The starting design is a 63-residue minibinder whose two helices, joined by a short loop, lie against a mostly helical surface of a bacterial PRD domain-containing protein.

Target sequence: MEKVRKRVMEIKKIINNNIVSSIDKDGRELIVMGRGIGFGKKTGQMIDEDAVEKIFRMDNEDALERFKELLANLPLEYIQLSNNIISYAKASIGIKLNQNVYLTLMDHISFAIDRFKEGMHFTNALLEEIKLFYSKEYLVGMYALNLIEKKTGLRMPDDEAASIALHLVNAEYNSKISETFHMTMMIQEMVEWIENKFPQFKENSMHMDWLVSNLKYMAHRIMKLPATEGIEDEEFYDMIRKHCAEEYLLVDEMNEFLKRKYECSMTDEEKVYLTVSIRRTRDIYRC

Starting binder: MSEEEEEEEKKKFYKELVLSSIKEVTEVFKEVVKKNGGKASDKAVKAYVAVLDLVLAAYRLNQ

Backbone model:
């Protein structure tokens, strides 16, 4: 059986004993990690392929430079632990993660461990919402806490699992942590509006899951891509309002709330979409 | 119920919800056409298509 022959890589820069950079065939810089891979080495020497544990690529030059700076100051064990967590996330979530997740998650994990060691305990105001809205990512966060405990002896609180979950969500949506925090609050508030009007959503996990899924999509669009215009029509929308009057009234009232609190709004077609979605969720097993 | 049975029932529910949503939106649009003598304005057509696109996009993102 023929083994795949790897290209022999030349060291461009020694970042530390365990991290070096190299240039790929296309002239792009990449980061090579492995225990001892940079020890006693100089620029221009060949990388020991047997020592390679992971190769990292970043989306752009700025991200790459920030990543090199981060890696230069992290213990190898934190880098390896974070890489394990991200690999588990990729396998568990099944959604493509922005490559910057290596930078943002490694930075967060290292900071969280250091903060915890200093006795500064973090509470996540959205812990219960994150468990509900981002359950797959939260489970990865719990895996991360277990792995951290195994490697360091430190048991960090569930609030940190929620924080890790938010970083994964950011990598899925290419968002900033503050944007994801506000999106989560918006989703929670919209859920409350709907549940108060239609209590069946409180009591049916499948209805709730679909509702949350729709609200995540809507919140992401509303906050990231504010509508400058929607499709204007009165004929079709008026007919929808007549057919789904109760649901439309709720959506319209909710939209006025979004305008007041978040200075953003749904387009008319988005209001109609949400109206129909709520109505069909309520009705699908009645009919 | 096992995790496999819950996931399969969830997928069935989502599929049924999407099909029901398409049907509802389409039946309403047919009423607009009937009310207007068998025609629909360009705006009404664009609105109908936009709502259908949202139904399909949201379904795709939730799979």
């Amino acid at each position: 059986m023929e083994k795949v022959r790897k290209r022999v890589m030349e060291i461009k820069k020694i970042i530390n004993n365990n991290i070096v950079s190299s240039i790929d065939k296309d002239g792009r810089e990449l980061i090579v990690m492995g225990r001892g891979i940079g020890f006693g080495k100089k620029t221009g020497q060949m990388i020991d392929e047997d020592a390679v544990e992971k190769i990292f690529r970043m989306d752009n030059e700025d991200a790459l430079e920030r990543f090199k700076e981060l890696l230069a100051n992290l213990p190898l064990e934190y880098i390896q632990l974070s890489n394990n967590i991200i690999s588990y996330a990729k396998a568990s979530i099944g959604i493509k993660l922005n490559q910057n997740v290596y930078l943002t998650l490694m930075d967060h994990i290292s900071f969280a461990i250091d903060r915890f060691k200093e006795g500064m305990h973090f509470t996540n105001a959205l812990l219960e919402e994150i468990k509900l809205f981002y359950s797959k990512e939260y489970l990865v966060g719990m895996y991360a806490l277990n792995l951290i405990e195994k490697k360091t002896g430190l048991r960090m609180p569930d609030d940190e699992a929620a924080s890790i979950a938010l970083h994964l969500v950011n990598a899925e949506y290419n968002s900033k942590i503050s944007e994801t925090f506000h999106m989560t609050m918006m989703i929670q508030e919209m859920v409350e509006w709907i549940e108060n009007k239609f209590p069946q959503f409180k009591e049916n996990s499948m209805h709730m899951d679909w509702l949350v899924s729709n609200l995540k999509y809507m919140a992401h669009r509303i906050m990231k891509l504010p509508a400058t215009e929607g499709i204007e029509d009165e004929e079709f929308y008026d007919m929808i309002r007549k057919h789904c009057a109760e649901e439309y009234l709720l959506v319209d009232e909710m939209n006025e709330f979004l305008k007041r609190k978040y200075e953003c709004s749904m387009t008319d077609e988005e209001k109609v979409y949400l109206t129909v979605s709520i109505r069909r969720t309520r009705d699908i097993y009645r009919c | 119920m096992s995790e496999e049975e819950e996931e399969e029932e969830k997928k069935k529910f989502y599929k049924e919800l999407v099909l029901s949503s398409i049907k509802e939106v389409t039946e309403v649009f047919k009423e607009v056409v009937k009310k207007n003598g068998g025609k629909a304005s360009d705006k009404a057509v664009k609105a109908y298509v936009a709502v259908l696109d949202l139904v399909l996009a949201a379904y795709r993102l939730n799979q």

The binder's first helix runs from target residues M206, W210 and I284, past R280, to a nonpolar patch around F236 and M239. The loop sits beside the target's acidic D233 and E235, and the second helix returns across Y273 and Y217. All structures here are computed, as is every verdict on whether a change helps, harms or preserves binding; nothing is measured.

## Candidate 1: S41K and K46V

Changing S41K and K46V together sends computed binding down sharply. In the starting design, loop residue S41 hydrogen-bonds to the target's E235, while K46 on the second helix only grazes I231. The candidate has no reliable predicted placement, so its contacts are unknown. Losing the serine's hydrogen bond is a plausible cause, but the two changes cannot be separated. The start remains the working design.

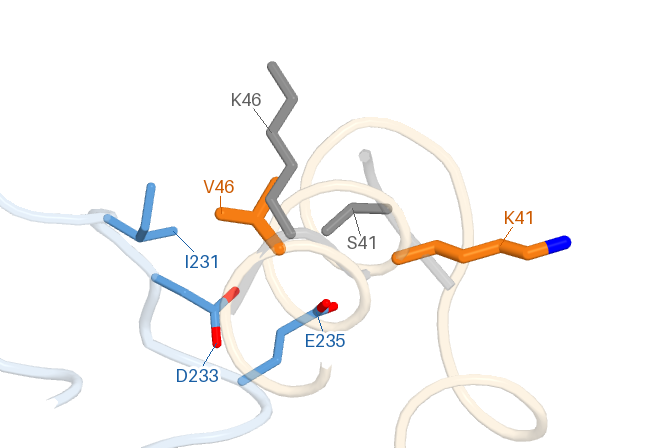
S41K and K46V are laid onto the earlier design's pose near target residues I231, D233 and E235, with old side chains gray, new ones orange and the target's residues blue. These views use one predicted model apiece and draw its polar contacts as dashes; only those that persist from model to model count as bonds in the text.

## Candidate 2: F13A, E31K, A47V and L54A

With F13A, E31K, A47V and L54A, the binder ranks far worse, and none is kept. Before the changes, F13 rests against the target's M206, H207 and I284, E31 hydrogen-bonds to H243, A47 meets D233 and Y237, and L54 lies against Y217, E269, E270 and Y273. No dependable pose emerges afterward. The alanines strip nonpolar surface from both helices, which may matter, though no single change can be blamed.

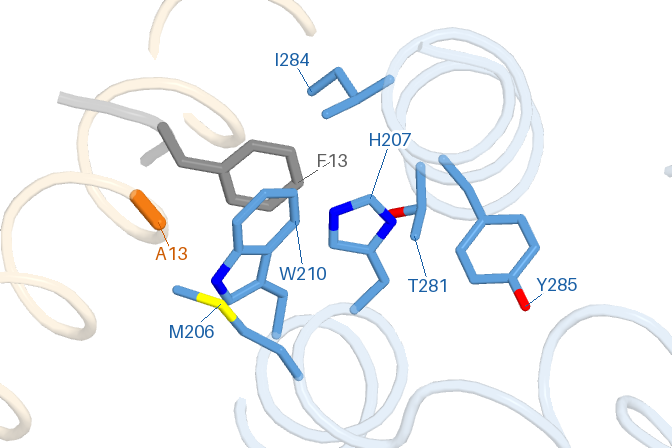
F13A is shown with target residues including M206, H207 and I284.

## Candidate 3: Y14F

Y14F leaves the ranking about the same and is not adopted. The tyrosine on the first helix leans on the target's W210, and phenylalanine keeps that contact while also touching D209. The ring appears sufficient here without its hydroxyl.

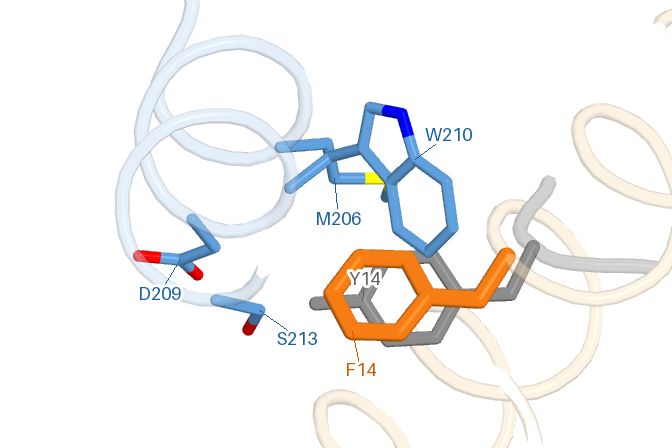
Y14F appears beside target residues M206, D209, W210 and S213.

## Candidate 4: F13V

F13V is computed to be roughly neutral, so the working design stays as it is. Valine still reaches the target's M206 but gives up the ring's contacts with H207 and I284. A large aromatic group therefore seems unnecessary at this position, however well placed it looks.

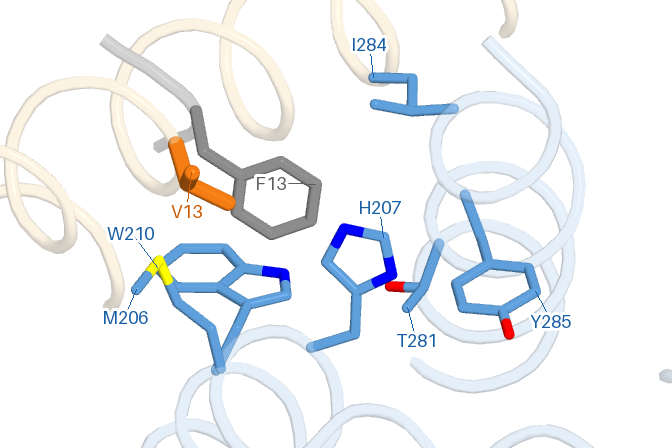
F13V is drawn with target residues including M206, H207 and I284.

## Candidate 5: Y14F and V51S

The pair Y14F and V51S makes the design less likely to bind, by the model, and is dropped. V51, midway along the second helix, nestles among the target's F236, E269, V272 and Y273. The candidate cannot be placed with confidence, but Y14F alone is neutral, which points to V51S. Serine would fill less of this largely nonpolar site and bring a hydroxyl that is costly to bury.

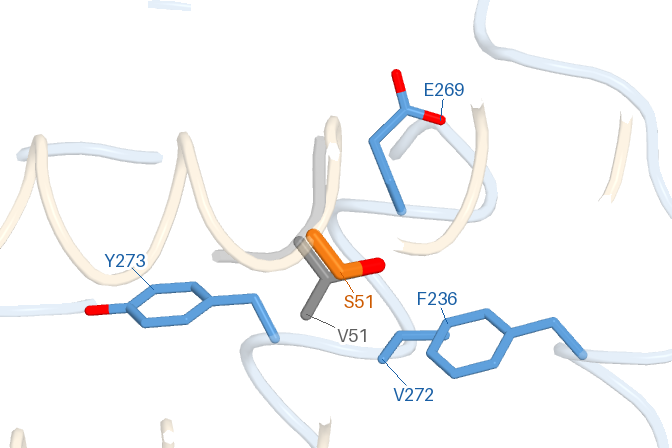
V51S is shown among target residues F236, E269, V272 and Y273.

## Candidate 6: E24K

Computed binding goes down with E24K, and the glutamate stays. E24 on the first helix lies against the target's V276 and forms a salt bridge with R280. Lysine would replace that attraction with a positive charge beside the arginine. Repulsion is a reasonable inference, although there is no trustworthy pose to confirm it.

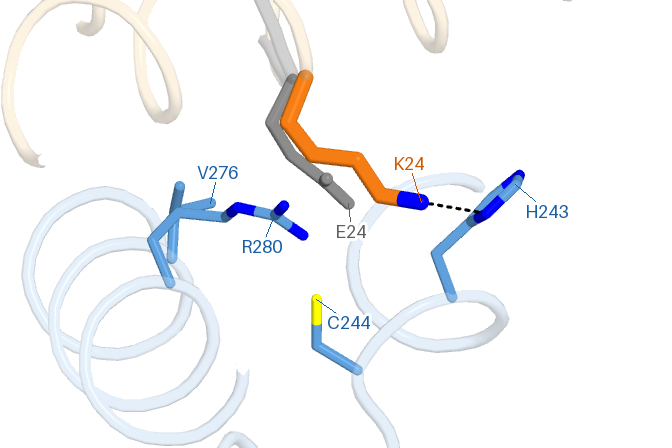
E24K is seen with target residues H243, C244, V276 and R280.

## Candidate 7: A58L

A58L ranks about level with the working design and is not carried forward. Near the end of the second helix, alanine touches only the target's Y273, whereas leucine also reaches N214 and Y217. There is evidently room for a larger side chain, but added contact does not by itself improve the prediction.

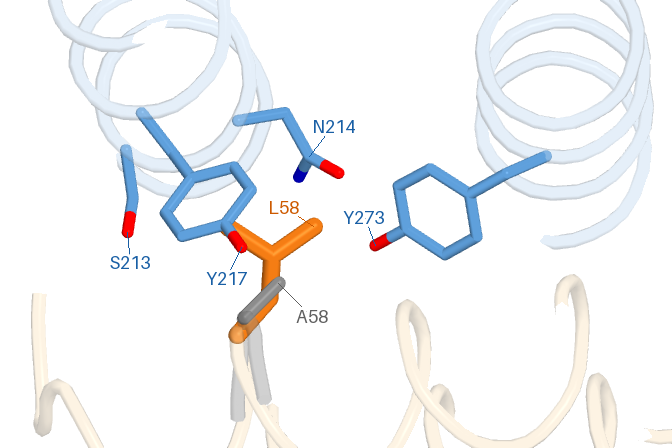
A58L is shown near target residues S213, N214, Y217 and Y273.

## Candidate 8: F13L and S21M

Together, F13L and S21M rank higher and give a new working design. S21, in the middle of the first helix, scarcely reaches the target's V276 and R280; methionine settles against both, as well as Y273 and S277. L13 keeps M206 and H207 but loses I284, and the binder's Y14 gains a hydrogen bond to the backbone of target W210. A long, flexible methionine filling unused space is the likelier explanation, though neither change is tested alone.

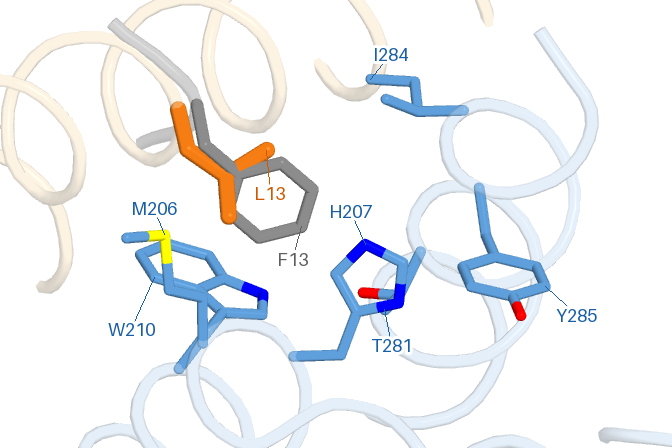
F13L appears with target residues including M206, H207 and I284.

## Candidate 9: L54R

L54R is computed to be unfavorable and is discarded. In the working design, this second-helix leucine contacts the target's E269, E270 and Y273. Arginine might seem a good partner for the glutamates, yet it lies against Y217 and Y273 and forms no salt bridge. The binder's A58 also loses touch with Y273. The site seems to reward leucine's shape more than a complementary charge.

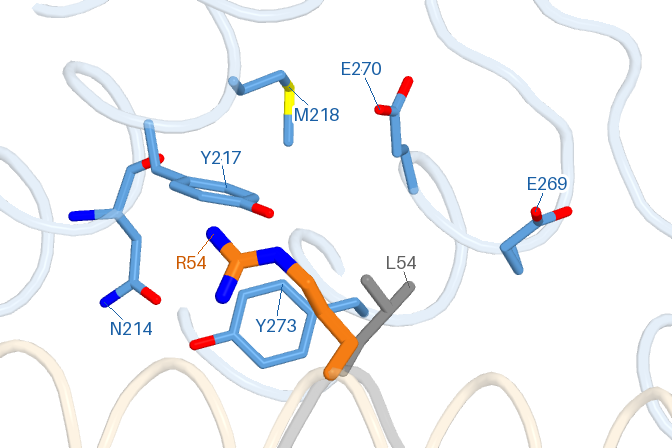
L54R is drawn with target residues including Y217, E269, E270 and Y273.

## Candidate 10: A44D and N62M

The design ranks lower with A44D and N62M, so neither is retained. At the start of the second helix, A44 makes a backbone hydrogen bond to the target's D233. Aspartate instead bonds to the backbone of E235 and F236, putting its charge close to that of E235, and the binder's S41 loses its bond to that glutamate. At the far end, methionine trades the hydrogen bond from N62 to target S213 for contact with W210, S213 and N214. Repulsion and lost hydrogen bonds may outweigh the gains, but either change could be responsible.

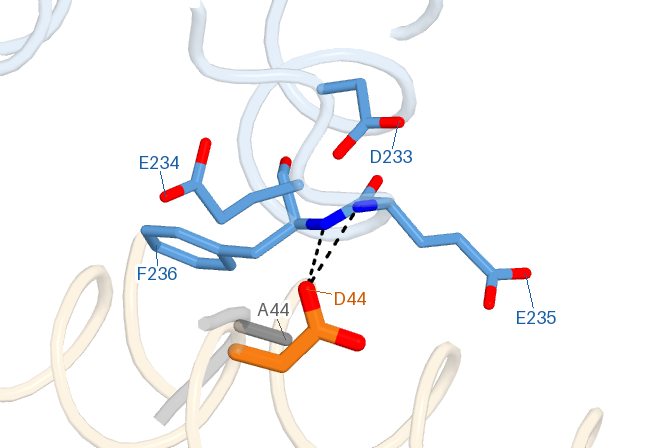
A44D is shown beside target residues D233, E234, E235 and F236.

## Candidate 11: L17I

With L17I the design is more likely to bind, by the model, and the change joins the working design. Leucine on the first helix touches the target's W210, R280, T281 and I284. Isoleucine keeps all but R280, and the neighboring binder residue E16 regains contact with I284. Branching closer to the backbone may fit better, but the contacts do not clearly explain the gain.

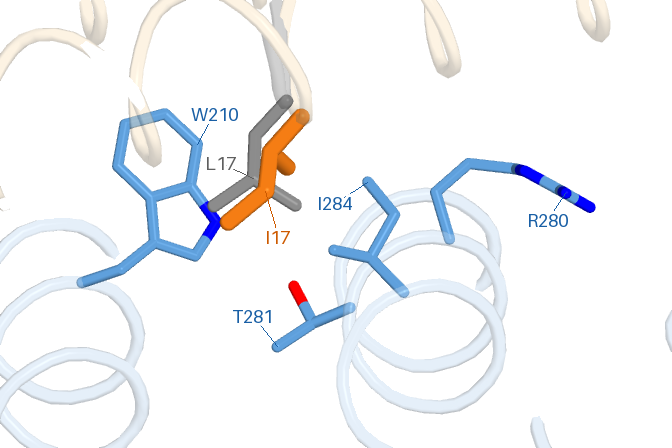
L17I is seen among target residues W210, R280, T281 and I284.

## Candidate 12: E9A, Y14F, D42E and A58I

Combining E9A, Y14F, D42E and A58I makes computed binding go up, and all four are carried forward. A58 only brushes the target's W210 and Y273 at this stage, while isoleucine lies against N214, Y217 and Y273. A9 still touches M206, F14 meets D209 and W210 without the tyrosine's hydrogen bond, and position 42 has no lasting target contact either way.

I58 may help, but leucine reaches the same residues in candidate 7 without benefit. Removing a negative charge at position 9 could also contribute, so the credit belongs to the group.

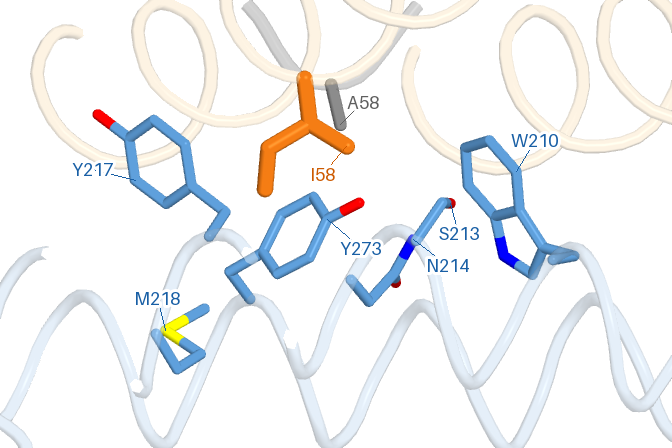
A58I appears with target residues including N214, Y217 and Y273.

## Candidate 13: E3I, V32L, V51N and N62S

The set E3I, V32L, V51N and N62S is computed to be strongly unfavorable and is left behind. Position 3 makes no stable target contact, and L32 adds the target's F236 to valine's contacts with E235 and M239. The losses fall mainly on the second helix. N51 hardly meets F236, E269 and V272, where valine sits snugly, S62 lacks the hydrogen bond to S213, and A44 loses its bond to D233. As in candidate 5, a polar residue at position 51 is a suspect, although here it is not isolated.

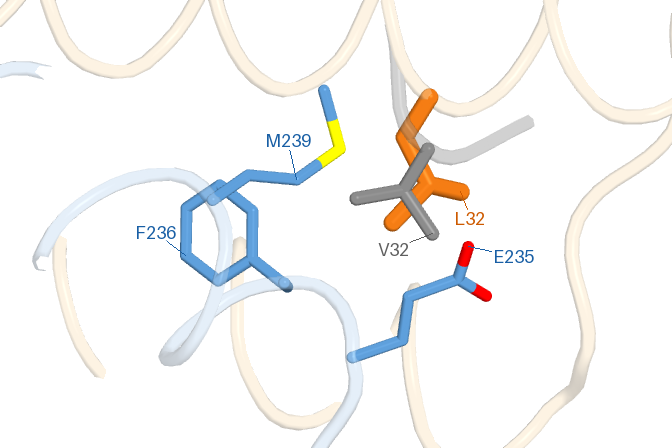
V32L is shown next to target residues E235, F236 and M239.

## Candidate 14: E16K

E16K ranks worse, and the working design keeps its glutamate. Both side chains touch the target's I284, so the local contact offers no explanation. Farther away, the binder's K35 gains a salt bridge with target E235, while A47 loses D233 and V51 loses F236. The charge reversal may subtly alter how the whole binder sits.

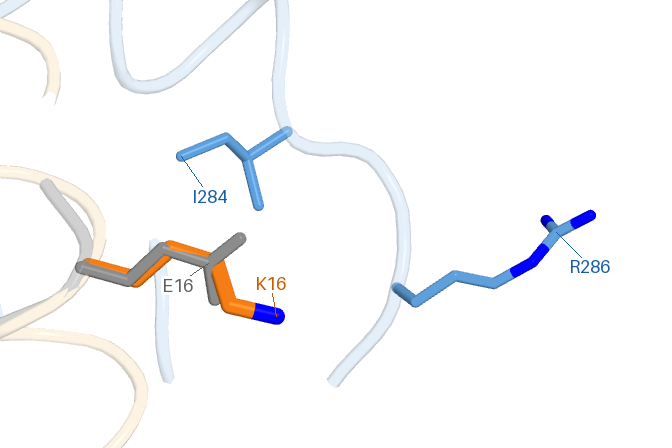
E16K is drawn near target residues I284 and R286.

## Candidate 15: I58G

Computed binding falls with I58G, which is not kept. Isoleucine's contacts with the target's N214, Y217 and Y273 give way to a faint touch on W210 and Y273. Glycine has no side chain to fill the space and also tends to destabilize helices; either effect could account for the decline.

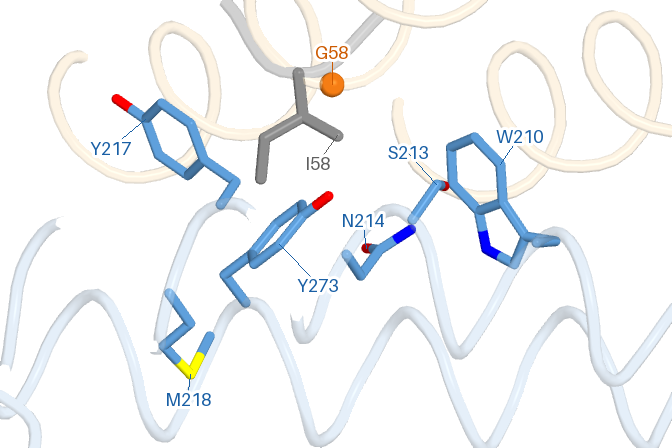
I58G is shown with target residues including N214, Y217 and Y273.

## The final design and what the target favors

The best design is candidate 12, which ranks far better than the start and has a confidently predicted interface. It carries E9A, F13L, Y14F, L17I, S21M, D42E and A58I.

Final binder: MSEEEEEEAKKKLFKEIVLSMIKEVTEVFKEVVKKNGGKASEKAVKAYVAVLDLVLAIYRLNQ

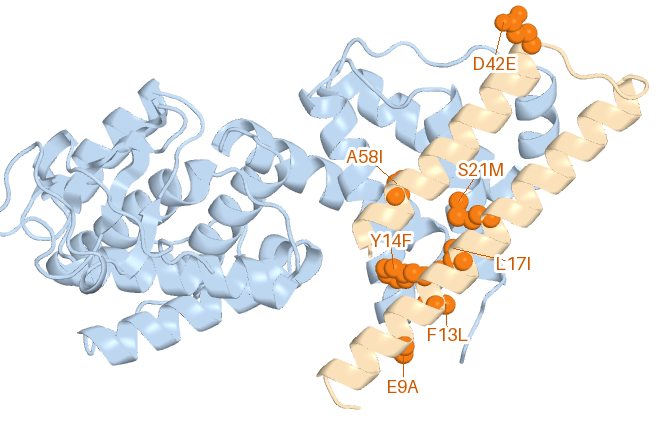
The final complex is shown with the target pale blue, the binder pale orange and the side chains that differ from the start as orange spheres.

The predictions favor a nonpolar face spanning both binder helices. On the first, an aromatic ring at 14 and isoleucine at 17 cover the target's W210, methionine at 21 reaches Y273 and V276, and V25, V28 and F29 gather around F236. Position 13 accepts nonpolar side chains of several sizes. On the second helix, the favored residues are valine at 51, leucine at 54 and isoleucine at 58, the latter two lying against the target's Y217 and Y273.

Around that face, the predictions favor a glutamate at 24 to pair with the target's R280. The best design also preserves hydrogen bonds from S41, the A44 backbone and N62 to the target's E235, D233 and S213, respectively, though none is tested alone. The computed outcomes argue against lysine at 16 or 24, arginine at 54, glycine at 58, polar residues at 51 and, less certainly, an acidic residue at 44 beside the target's E235.